Minibinder design against a halobacterial UspA-like protein

The site on this target, a UspA-like universal stress protein from Halobacteria, posed a problem of mixed chemistry. Many acidic side chains lay beside exposed hydrophobic groups and occasional arginines, so a binder had to cover nonpolar surface while accommodating charges of both signs. All structures and binding effects described here were computational estimates that would need confirming by experiment.

Target sequence: MASTMGETDESVTIDEPDLAGEAPTEAGFGRVLVAVDGETPAAVGRVAIAEAARHGARVDALSIVRMTASVDGWDMLVERREDSAETALEAVEDVSVGTDVTVSKRLRYGDPAEEIARYAAHNDIDLVVIGEPTRTGLRRYLSPTSVTDRVRRASSVPVLTVPDD

Starting binder, 89 residues: GRQYFKADRVLRMANVKFEYQLEAHLSVREQEELKDSALQKAAEAAIKERAAELAEPDGKISLDDMKRLMRFAEEKGREVVEEYKRRRR

Predicted complex (target, then binder):
């Protein structure tokens, strides 16, 4: 031991980390939102969990049951969409098993882009993770605005898109 | 005929209507303070009890009763917000 490093640690005898300048990213109780449905590739949940783990964040897993109207639009298709949404949410939660990432499952009803943007604004979300649009060919020209594009426009929060390849 | 829906599915939507009221009127910190509180648990229990009262013996709820449950859930959300703010004063 060549140097006289003994005094460099004097500030550390009290391991009260709150006075250490290298505090971990406690703001990493930040919140990552991952939006999923029955069509969403499994990689989307895995990326969201990995990003949350990297930052010490929690994950809100959100699935939107599509409805175009209030309760008057409730029908058997909504119930089937609910089943699909719950399966997608469980898949995200399953990815978190064996990690220290807390996942909260959330179900919402309405238009996906509107509900995702609303949730992010009202819940202090720091990052939104969603899948890439699966639009190809003619659909791109007939419907140029994807849910992803609409979320990016409506959100002041960074949006990470995950390819399904 | 008349439309009927599984009561447990309708209850799930009602709980979301309740949550919307909290989100619309409370900050994230205030919502965290309410999480699992007796106040929020009592409201959620009331909504569940109301759903059970409206359900027919076969576990289904009519469209009209679904609308009643949604209004009830929104009212409970507003009541929780008002009570939370009153206790803070």
């Amino acid at each position: 031991m060549a140097s006289t490093m003994g005094e460099t640690d004097e500030s550390v005898t009290i391991d009260e980390p709150d006075l250490a300048g290298e505090a971990p990213t406690e703001a990493g109780f930040g919140r990552v939102l991952v939006a999923v449905d029955g069509e969403t590739p499994a990689a989307v949940g895995r990326v969201a969990i990995a990003e949350a783990a990297r930052h010490g964040a929690r994950v809100d897993a959100l699935s939107i049951v599509r409805m175009t109207a209030s309760v008057d639009g409730w029908d058997m298709l909504v119930e089937r969409r609910e089943d699909s949404a719950e399966t997608a949410l469980e898949a995200v939660e399953d990815v978190s098993v064996g990690t220290d990432v807390t996942v909260s499952k959330r179900l919402r009803y309405g238009d996906p882009a509107e509900e995702i943007a609303r949730y992010a604004a009202h819940n202090d979300i720091d990052l939104v993770v969603i899948g890439e649009p699966t639009r190809t060919g003619l659909r791109r020209y007939l419907s140029p605005t994807s849910v992803t594009d609409r979320v990016r426009r409506a959100s002041s929060v960074p949006v990470l898109t995950v390819p399904d390849d | 005929g008349r439309q009927y829906f599984k009561a447990d599915r309708v209850l799930r939507m009602a709980n979301v209507k309740f949550e919307y009221q909290l989100e619309a009127h409370l900050s994230v910190r205030e919502q965290e303070e309410l999480k699992d509180s007796a106040l929020q648990k009592a409201a959620e229990a009331a909504i569940k009890e109301r759903a059970a009262e409206l359900a027919e013996p076969d576990g289904k709820i009519s469209l009209d009763d679904m609308k009643r449950l949604m209004r009830f859930a929104e009212e409970k959300g507003r009541e929780v917000v008002e009570e939370y703010k009153r206790r803070r004063r």

Each candidate was made from, and compared with, the reference: the best design up to that point. Substitutions always refer to the binder.

1. The first candidate changed arginine 12 to glutamate and glutamate 23 to arginine, both in helix 1. Arg12 had formed salt bridges with target Glu82 and Glu86 and rested against Leu107, while Glu23 had paired with target Arg108. The substitutions were predicted to diminish binding greatly. No reliable binding pose emerged, probably because the reversals set like charges against each other, though their separate effects were unknown.

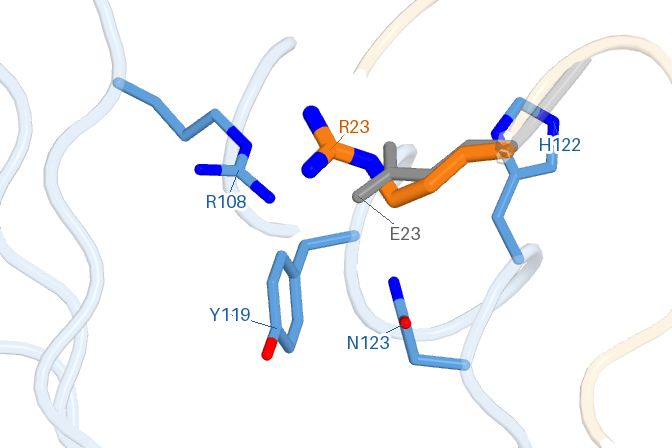
Glutamate 23 to arginine, overlaid on the earlier pose near target Arg108 and His122, with the old side chain gray, the new one orange and target residues blue. Only one of the repeated predictions is pictured each time, with dashes for its possible hydrogen bonds; the text goes by what most predictions agree on, which may be fewer bonds.

2. Next came lysine 6 to arginine in strand 1 and glutamate 82 to alanine in helix 4. Lys6 had grazed target Glu79, and the binder's Glu82 had made no lasting contact. The modelled interface improved, and this candidate became the reference. Arg6 still only grazed Glu79, Ala82 stayed clear of the target, and binder Arg12 lost its salt bridges, so the contacts did not explain the gain. A more positive overall charge may have suited the acidic target.

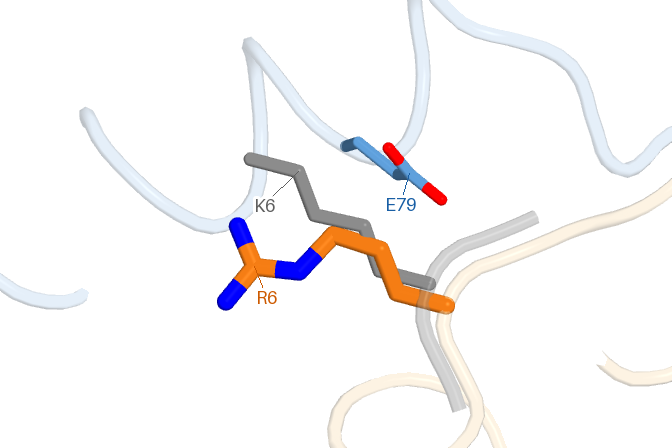
Lysine 6 to arginine beside target Glu79.

3. Changing leucine 63 to glutamate altered a helix 4 residue that had lightly touched target Val71 and Asp72. This candidate was predicted to bind more weakly. The new carboxylate sat close to Asp72, which suggested repulsion even at this marginal contact.

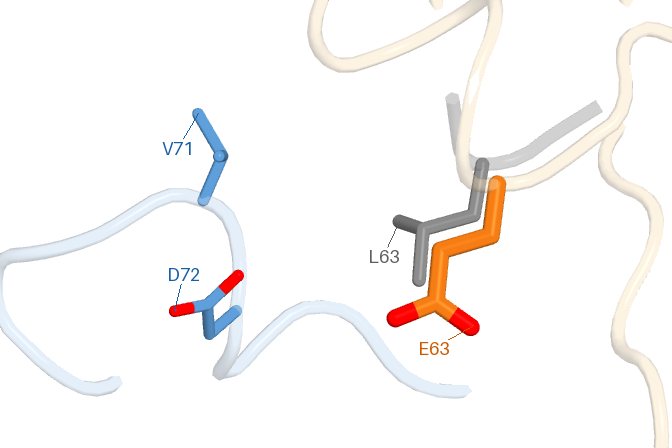
Leucine 63 to glutamate beside target Val71 and Asp72.

4. The substitution of arginine 9 to glutamate fell in helix 1. Arg9 had hydrogen-bonded to the backbone of target Glu79, lain against Glu79 and Glu82, and formed salt bridges with Glu82 and Asp83. The modelled interface deteriorated sharply. The binder could no longer be placed reliably, plausibly because glutamate could neither donate that hydrogen bond nor offset the surrounding negative charge.

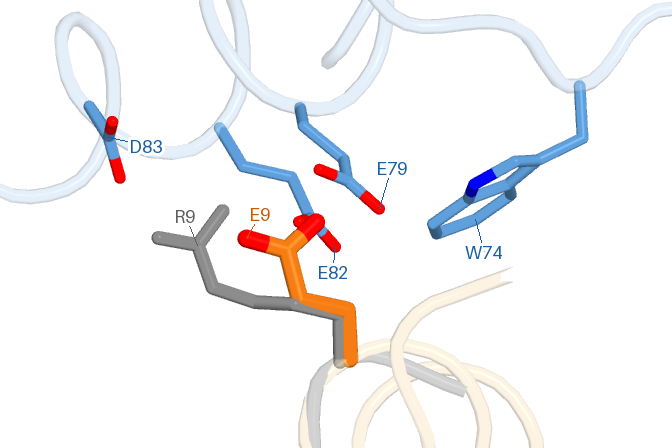
Arginine 9 to glutamate, overlaid on the earlier pose near target Glu79, Glu82 and Asp83.

5. In helix 2, the change was glutamine 31 to arginine, at a residue that had just brushed target His122 and Asn123. It was predicted to boost binding and was carried forward. Binder Arg31 hydrogen-bonded to the His122 backbone and to Asn123, probably helped by its longer reach and donor-rich guanidinium group. Elsewhere, binder Arg12 regained its salt bridge to target Glu86, binder Glu23 and Met66 gained contact with His122 and Val71 respectively, and binder Val16 lost contact with Arg108.

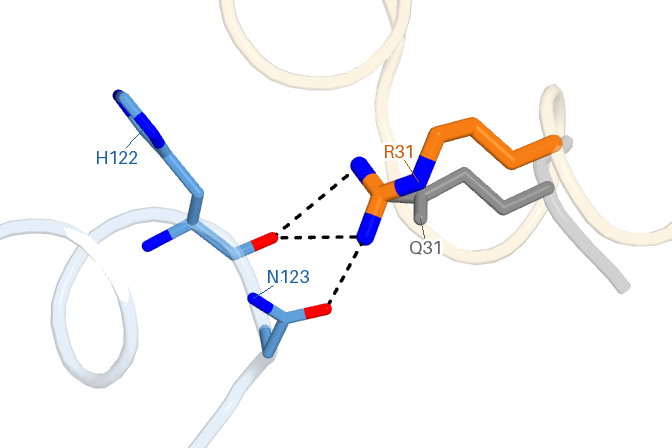
Glutamine 31 to arginine beside target His122 and Asn123.

6. This candidate combined valine 16 to tryptophan with tyrosine 20 to aspartate in helix 1. Val16 had rested on target Tyr109, while Tyr20 had lain against Arg108 and Arg118 and hydrogen-bonded to Glu115. Weaker binding was predicted. Trp16 touched target Arg108 as well as Tyr109, and Asp20 formed a salt bridge with Arg118. These gains may not have offset the lost tyrosine contacts or the bulk of tryptophan, but neither substitution was tested alone.

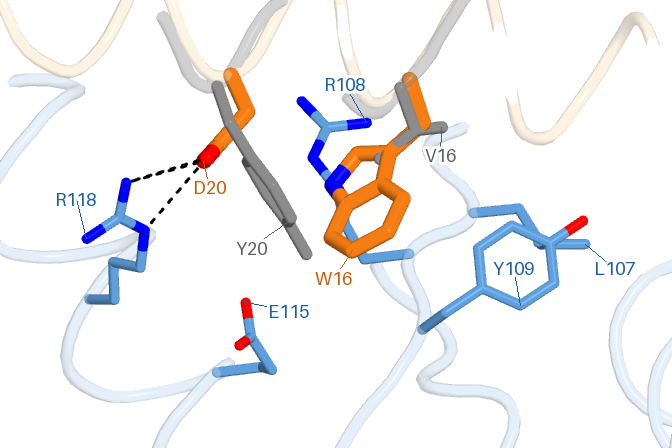
Valine 16 to tryptophan and tyrosine 20 to aspartate near target Arg108, Tyr109, Glu115 and Arg118.

7. A single change, arginine 12 to tyrosine, replaced the side chain that had paired with target Glu86 and leaned on Leu107. The candidate was predicted to bind far more weakly. It had no dependable pose. Together with the earlier glutamate variant, this suggested that position 12 needed a positive charge facing the target's acidic helix.

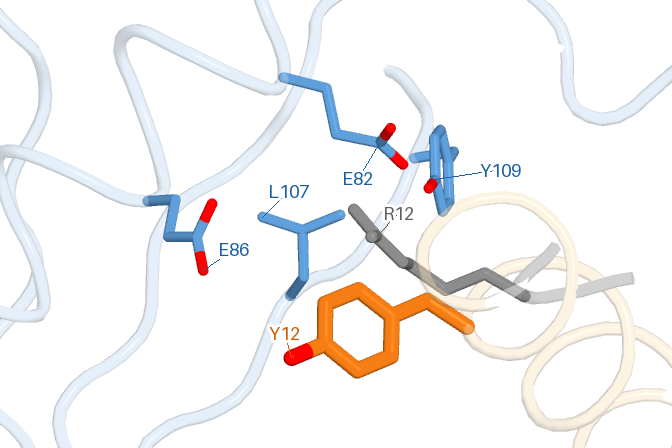
Arginine 12 to tyrosine near target Glu82, Glu86 and Leu107.

8. Here arginine 6 to lysine accompanied valine 16 to alanine. Arg6 had skimmed target Glu79, and Val16 had sat against Tyr109. The pair was predicted to diminish binding severely. Lys6 made a backbone hydrogen bond with Glu79 and Ala16 still touched Tyr109, but binder Tyr20 lost contact with target Arg108, and Glu23 with His122. The smaller alanine may have loosened the seating of helix 1, although the lysine could also have contributed.

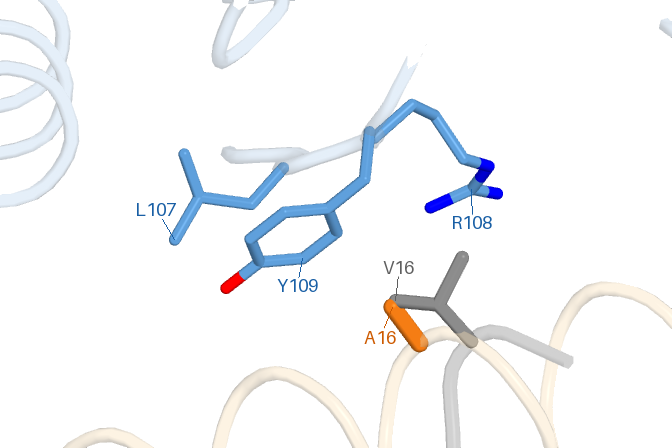
Valine 16 to alanine near target Leu107, Arg108 and Tyr109.

9. Another candidate paired valine 16 to alanine with glutamine 21 to valine. Val16 had contacted target Tyr109, whereas Gln21, also in helix 1, had no persistent partner. The modelled interface deteriorated greatly. Ala16 still met Tyr109 and Val21 stayed off the target, so the contacts explained little. The alanine shared with candidate 8 was the likeliest cause, perhaps because it covered less of the aromatic ring.

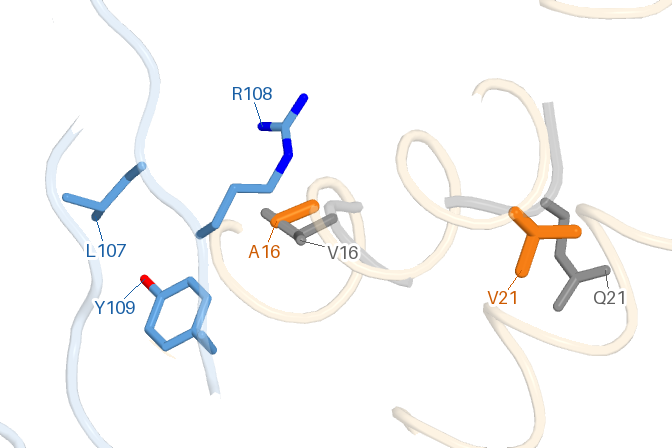
Valine 16 to alanine and glutamine 21 to valine, with target Leu107, Arg108 and Tyr109.

10. The substitutions arginine 6 to lysine and arginine 31 to glutamine restored starting residues. Arg6 had been in slight contact with target Glu79, and binder Arg31 had hydrogen-bonded to His122 and Asn123. Binding was predicted to be much weaker. Lys6 kept the slight contact, but Gln31 merely brushed its neighbours. Losing those hydrogen bonds probably mattered, given candidate 5, though the share due to position 6 was unresolved.

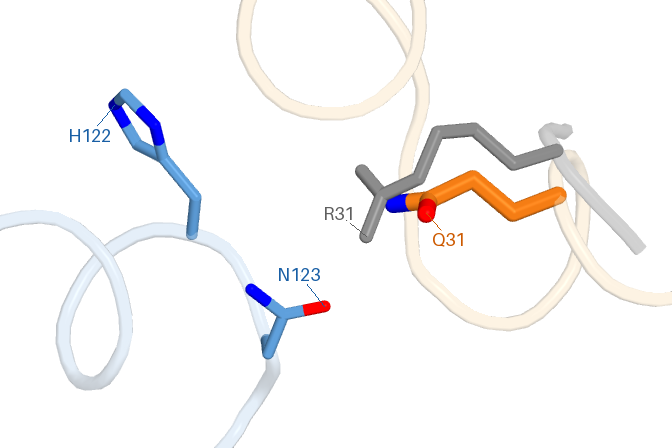
Arginine 31 to glutamine beside target His122 and Asn123.

11. This candidate carried arginine 9 to tyrosine and arginine 31 to leucine. Arg9 had engaged target Trp74, Glu79, Glu82 and Asp83, while binder Arg31 had bonded to His122 and Asn123. A large loss of binding was predicted. No trustworthy pose was found. Tyrosine could not form salt bridges, nor leucine side-chain hydrogen bonds, and either loss might have been responsible.

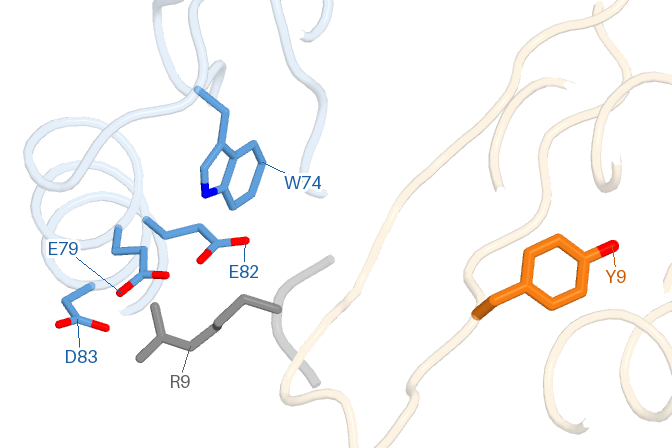
Arginine 9 to tyrosine, overlaid on the earlier pose near target Trp74, Glu79, Glu82 and Asp83.

12. The change of glutamate 19 to glutamine neutralized a helix 1 residue that had formed a salt bridge with target Arg108. Predicted binding was essentially unchanged, and the reference was kept. Gln19 made no lasting contact, while binder Val10 gained one with target Trp74. The salt bridge seemed dispensable, perhaps because binder Glu23 also paired with Arg108.

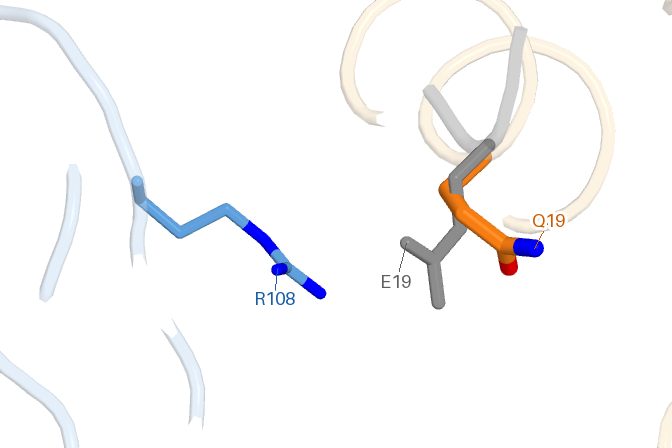
Glutamate 19 to glutamine beside target Arg108.

13. In helix 2, valine 28 to alanine shortened a side chain that had nestled against target Asn123 and Asp124. This was predicted to diminish binding markedly. Ala28 reached only Asn123, and a new salt bridge between binder Glu23 and target Arg118 did not compensate. Valine's branched shape probably gave a closer fit against this polar loop.

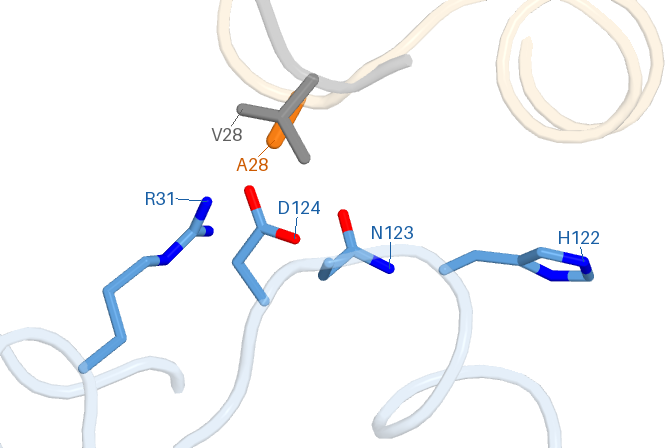
Valine 28 to alanine near target His122, Asn123 and Asp124.

14. Helix 1 received methionine 13 to phenylalanine and tyrosine 20 to glutamate. Met13 had lain against target Met67, Trp74 and Tyr109, while Tyr20 had contacted Arg108, Arg118 and Glu115. The candidate was predicted to bind more tightly and became the reference. Phe13 kept the same partners, and its rigid ring may have filled the hydrophobic patch better. Glu20 lay against Arg108 but also near the like-charged Glu115, leaving its contribution uncertain.

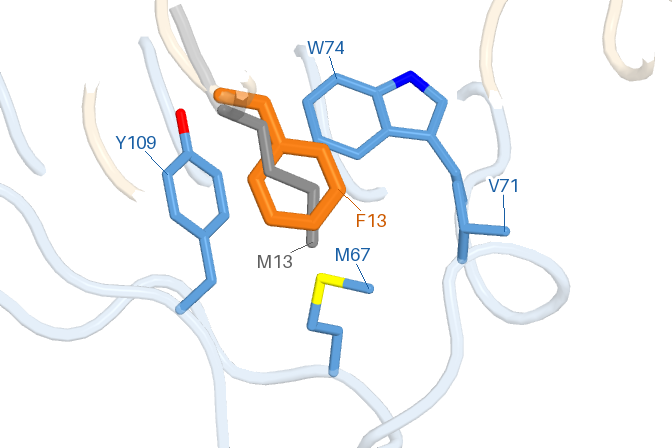
Methionine 13 to phenylalanine among target Met67, Val71, Trp74 and Tyr109.

15. Next were phenylalanine 5 to leucine in strand 1 and methionine 66 to isoleucine in helix 4. Phe5 had covered target Trp74 and Asp75, and Met66 had covered Val71 and Trp74. The modelled interface deteriorated. Leu5 kept only Trp74, Ile66 scarcely reached Val71, and binder Arg6 lost the backbone hydrogen bond and packing it had by then made with Glu79. Reduced coverage around Trp74 was a likely cause.

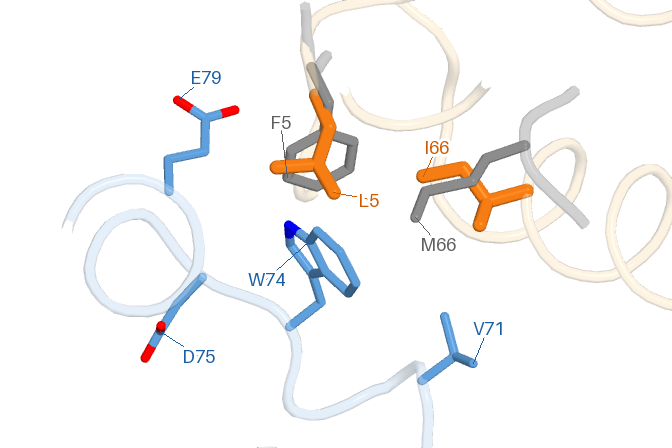
Phenylalanine 5 to leucine and methionine 66 to isoleucine near target Val71, Trp74 and Asp75.

16. With glutamate 23 to valine, the altered residue was one that had paired with target Arg108 and leaned on His122. The candidate was predicted to bind much more weakly. Val23 retained the His122 contact but not the salt bridge. This fitted the arginine variant in candidate 1 and suggested that negative charge mattered more here than at position 19.

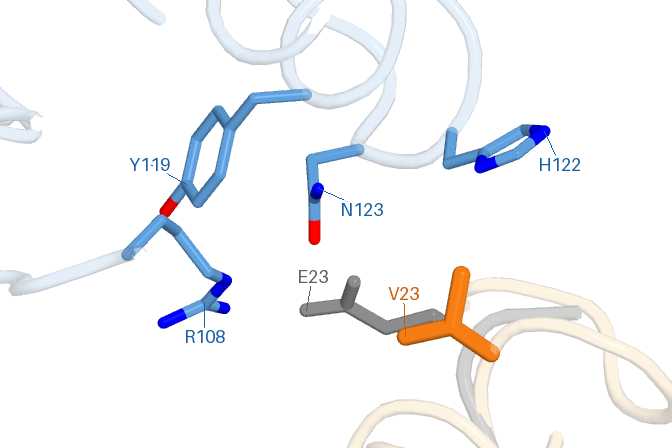
Glutamate 23 to valine near target Arg108, Tyr119 and His122.

17. This candidate combined arginine 6 to lysine with phenylalanine 13 to methionine. Arg6 had lain against target Glu79 and made a backbone hydrogen bond with it, while Phe13 had contacted Met67, Trp74 and Tyr109. Together they were predicted to diminish binding. Lys6 only grazed Glu79, and Met13 missed Met67. The result was consistent with a preference for arginine and phenylalanine, without separating their effects.

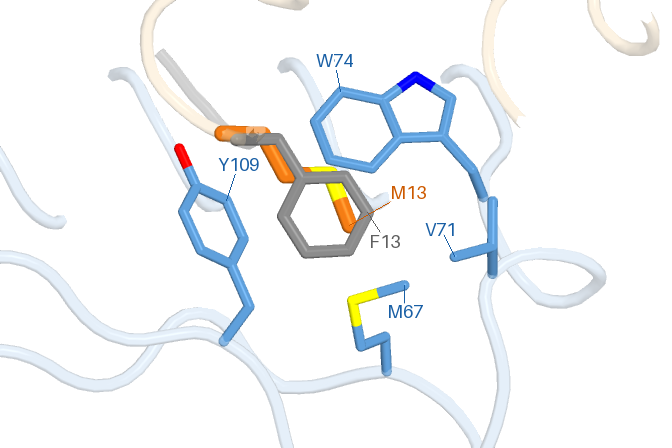
Phenylalanine 13 to methionine among target Met67, Val71, Trp74 and Tyr109.

The best design overall was candidate 14, which carried lysine 6 to arginine, methionine 13 to phenylalanine, tyrosine 20 to glutamate, glutamine 31 to arginine and glutamate 82 to alanine. Its interface was modelled with confidence, and it was predicted to bind far more tightly than the starting binder.

Final sequence: GRQYFRADRVLRFANVKFEEQLEAHLSVREREELKDSALQKAAEAAIKERAAELAEPDGKISLDDMKRLMRFAEEKGREVVAEYKRRRR

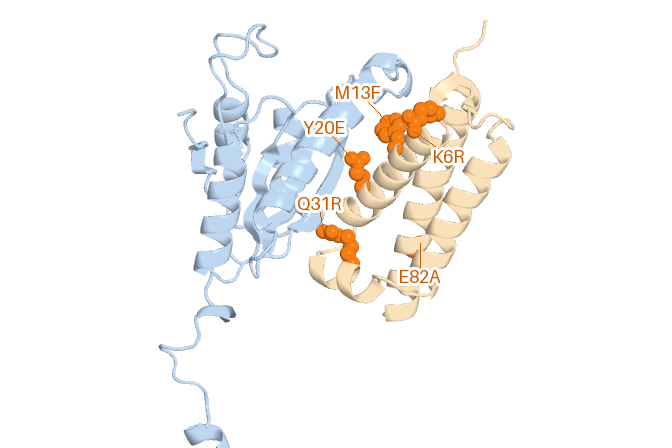
The final complex, with the target pale blue, the binder pale orange and side chains that differ from the start as orange spheres.

The predictions favored arginines at binder positions 9 and 12, facing target Glu79, Glu82, Asp83 and Glu86, and at position 31, hydrogen-bonding to His122 and Asn123. Opposite target Arg108, they favored glutamate at binder position 23, while position 19 tolerated glutamine. Valine suited binder position 28 against target Asn123 and Asp124, and probably position 16 against Tyr109. On evidence from combined substitutions only, they also favored binder Arg6 beside Glu79, and Phe5, Phe13 and Met66 around the target's Trp74 patch. They disfavored acidic side chains at binder positions 9 and 63, removing the charge at 12 or 23, and trimming either valine to alanine.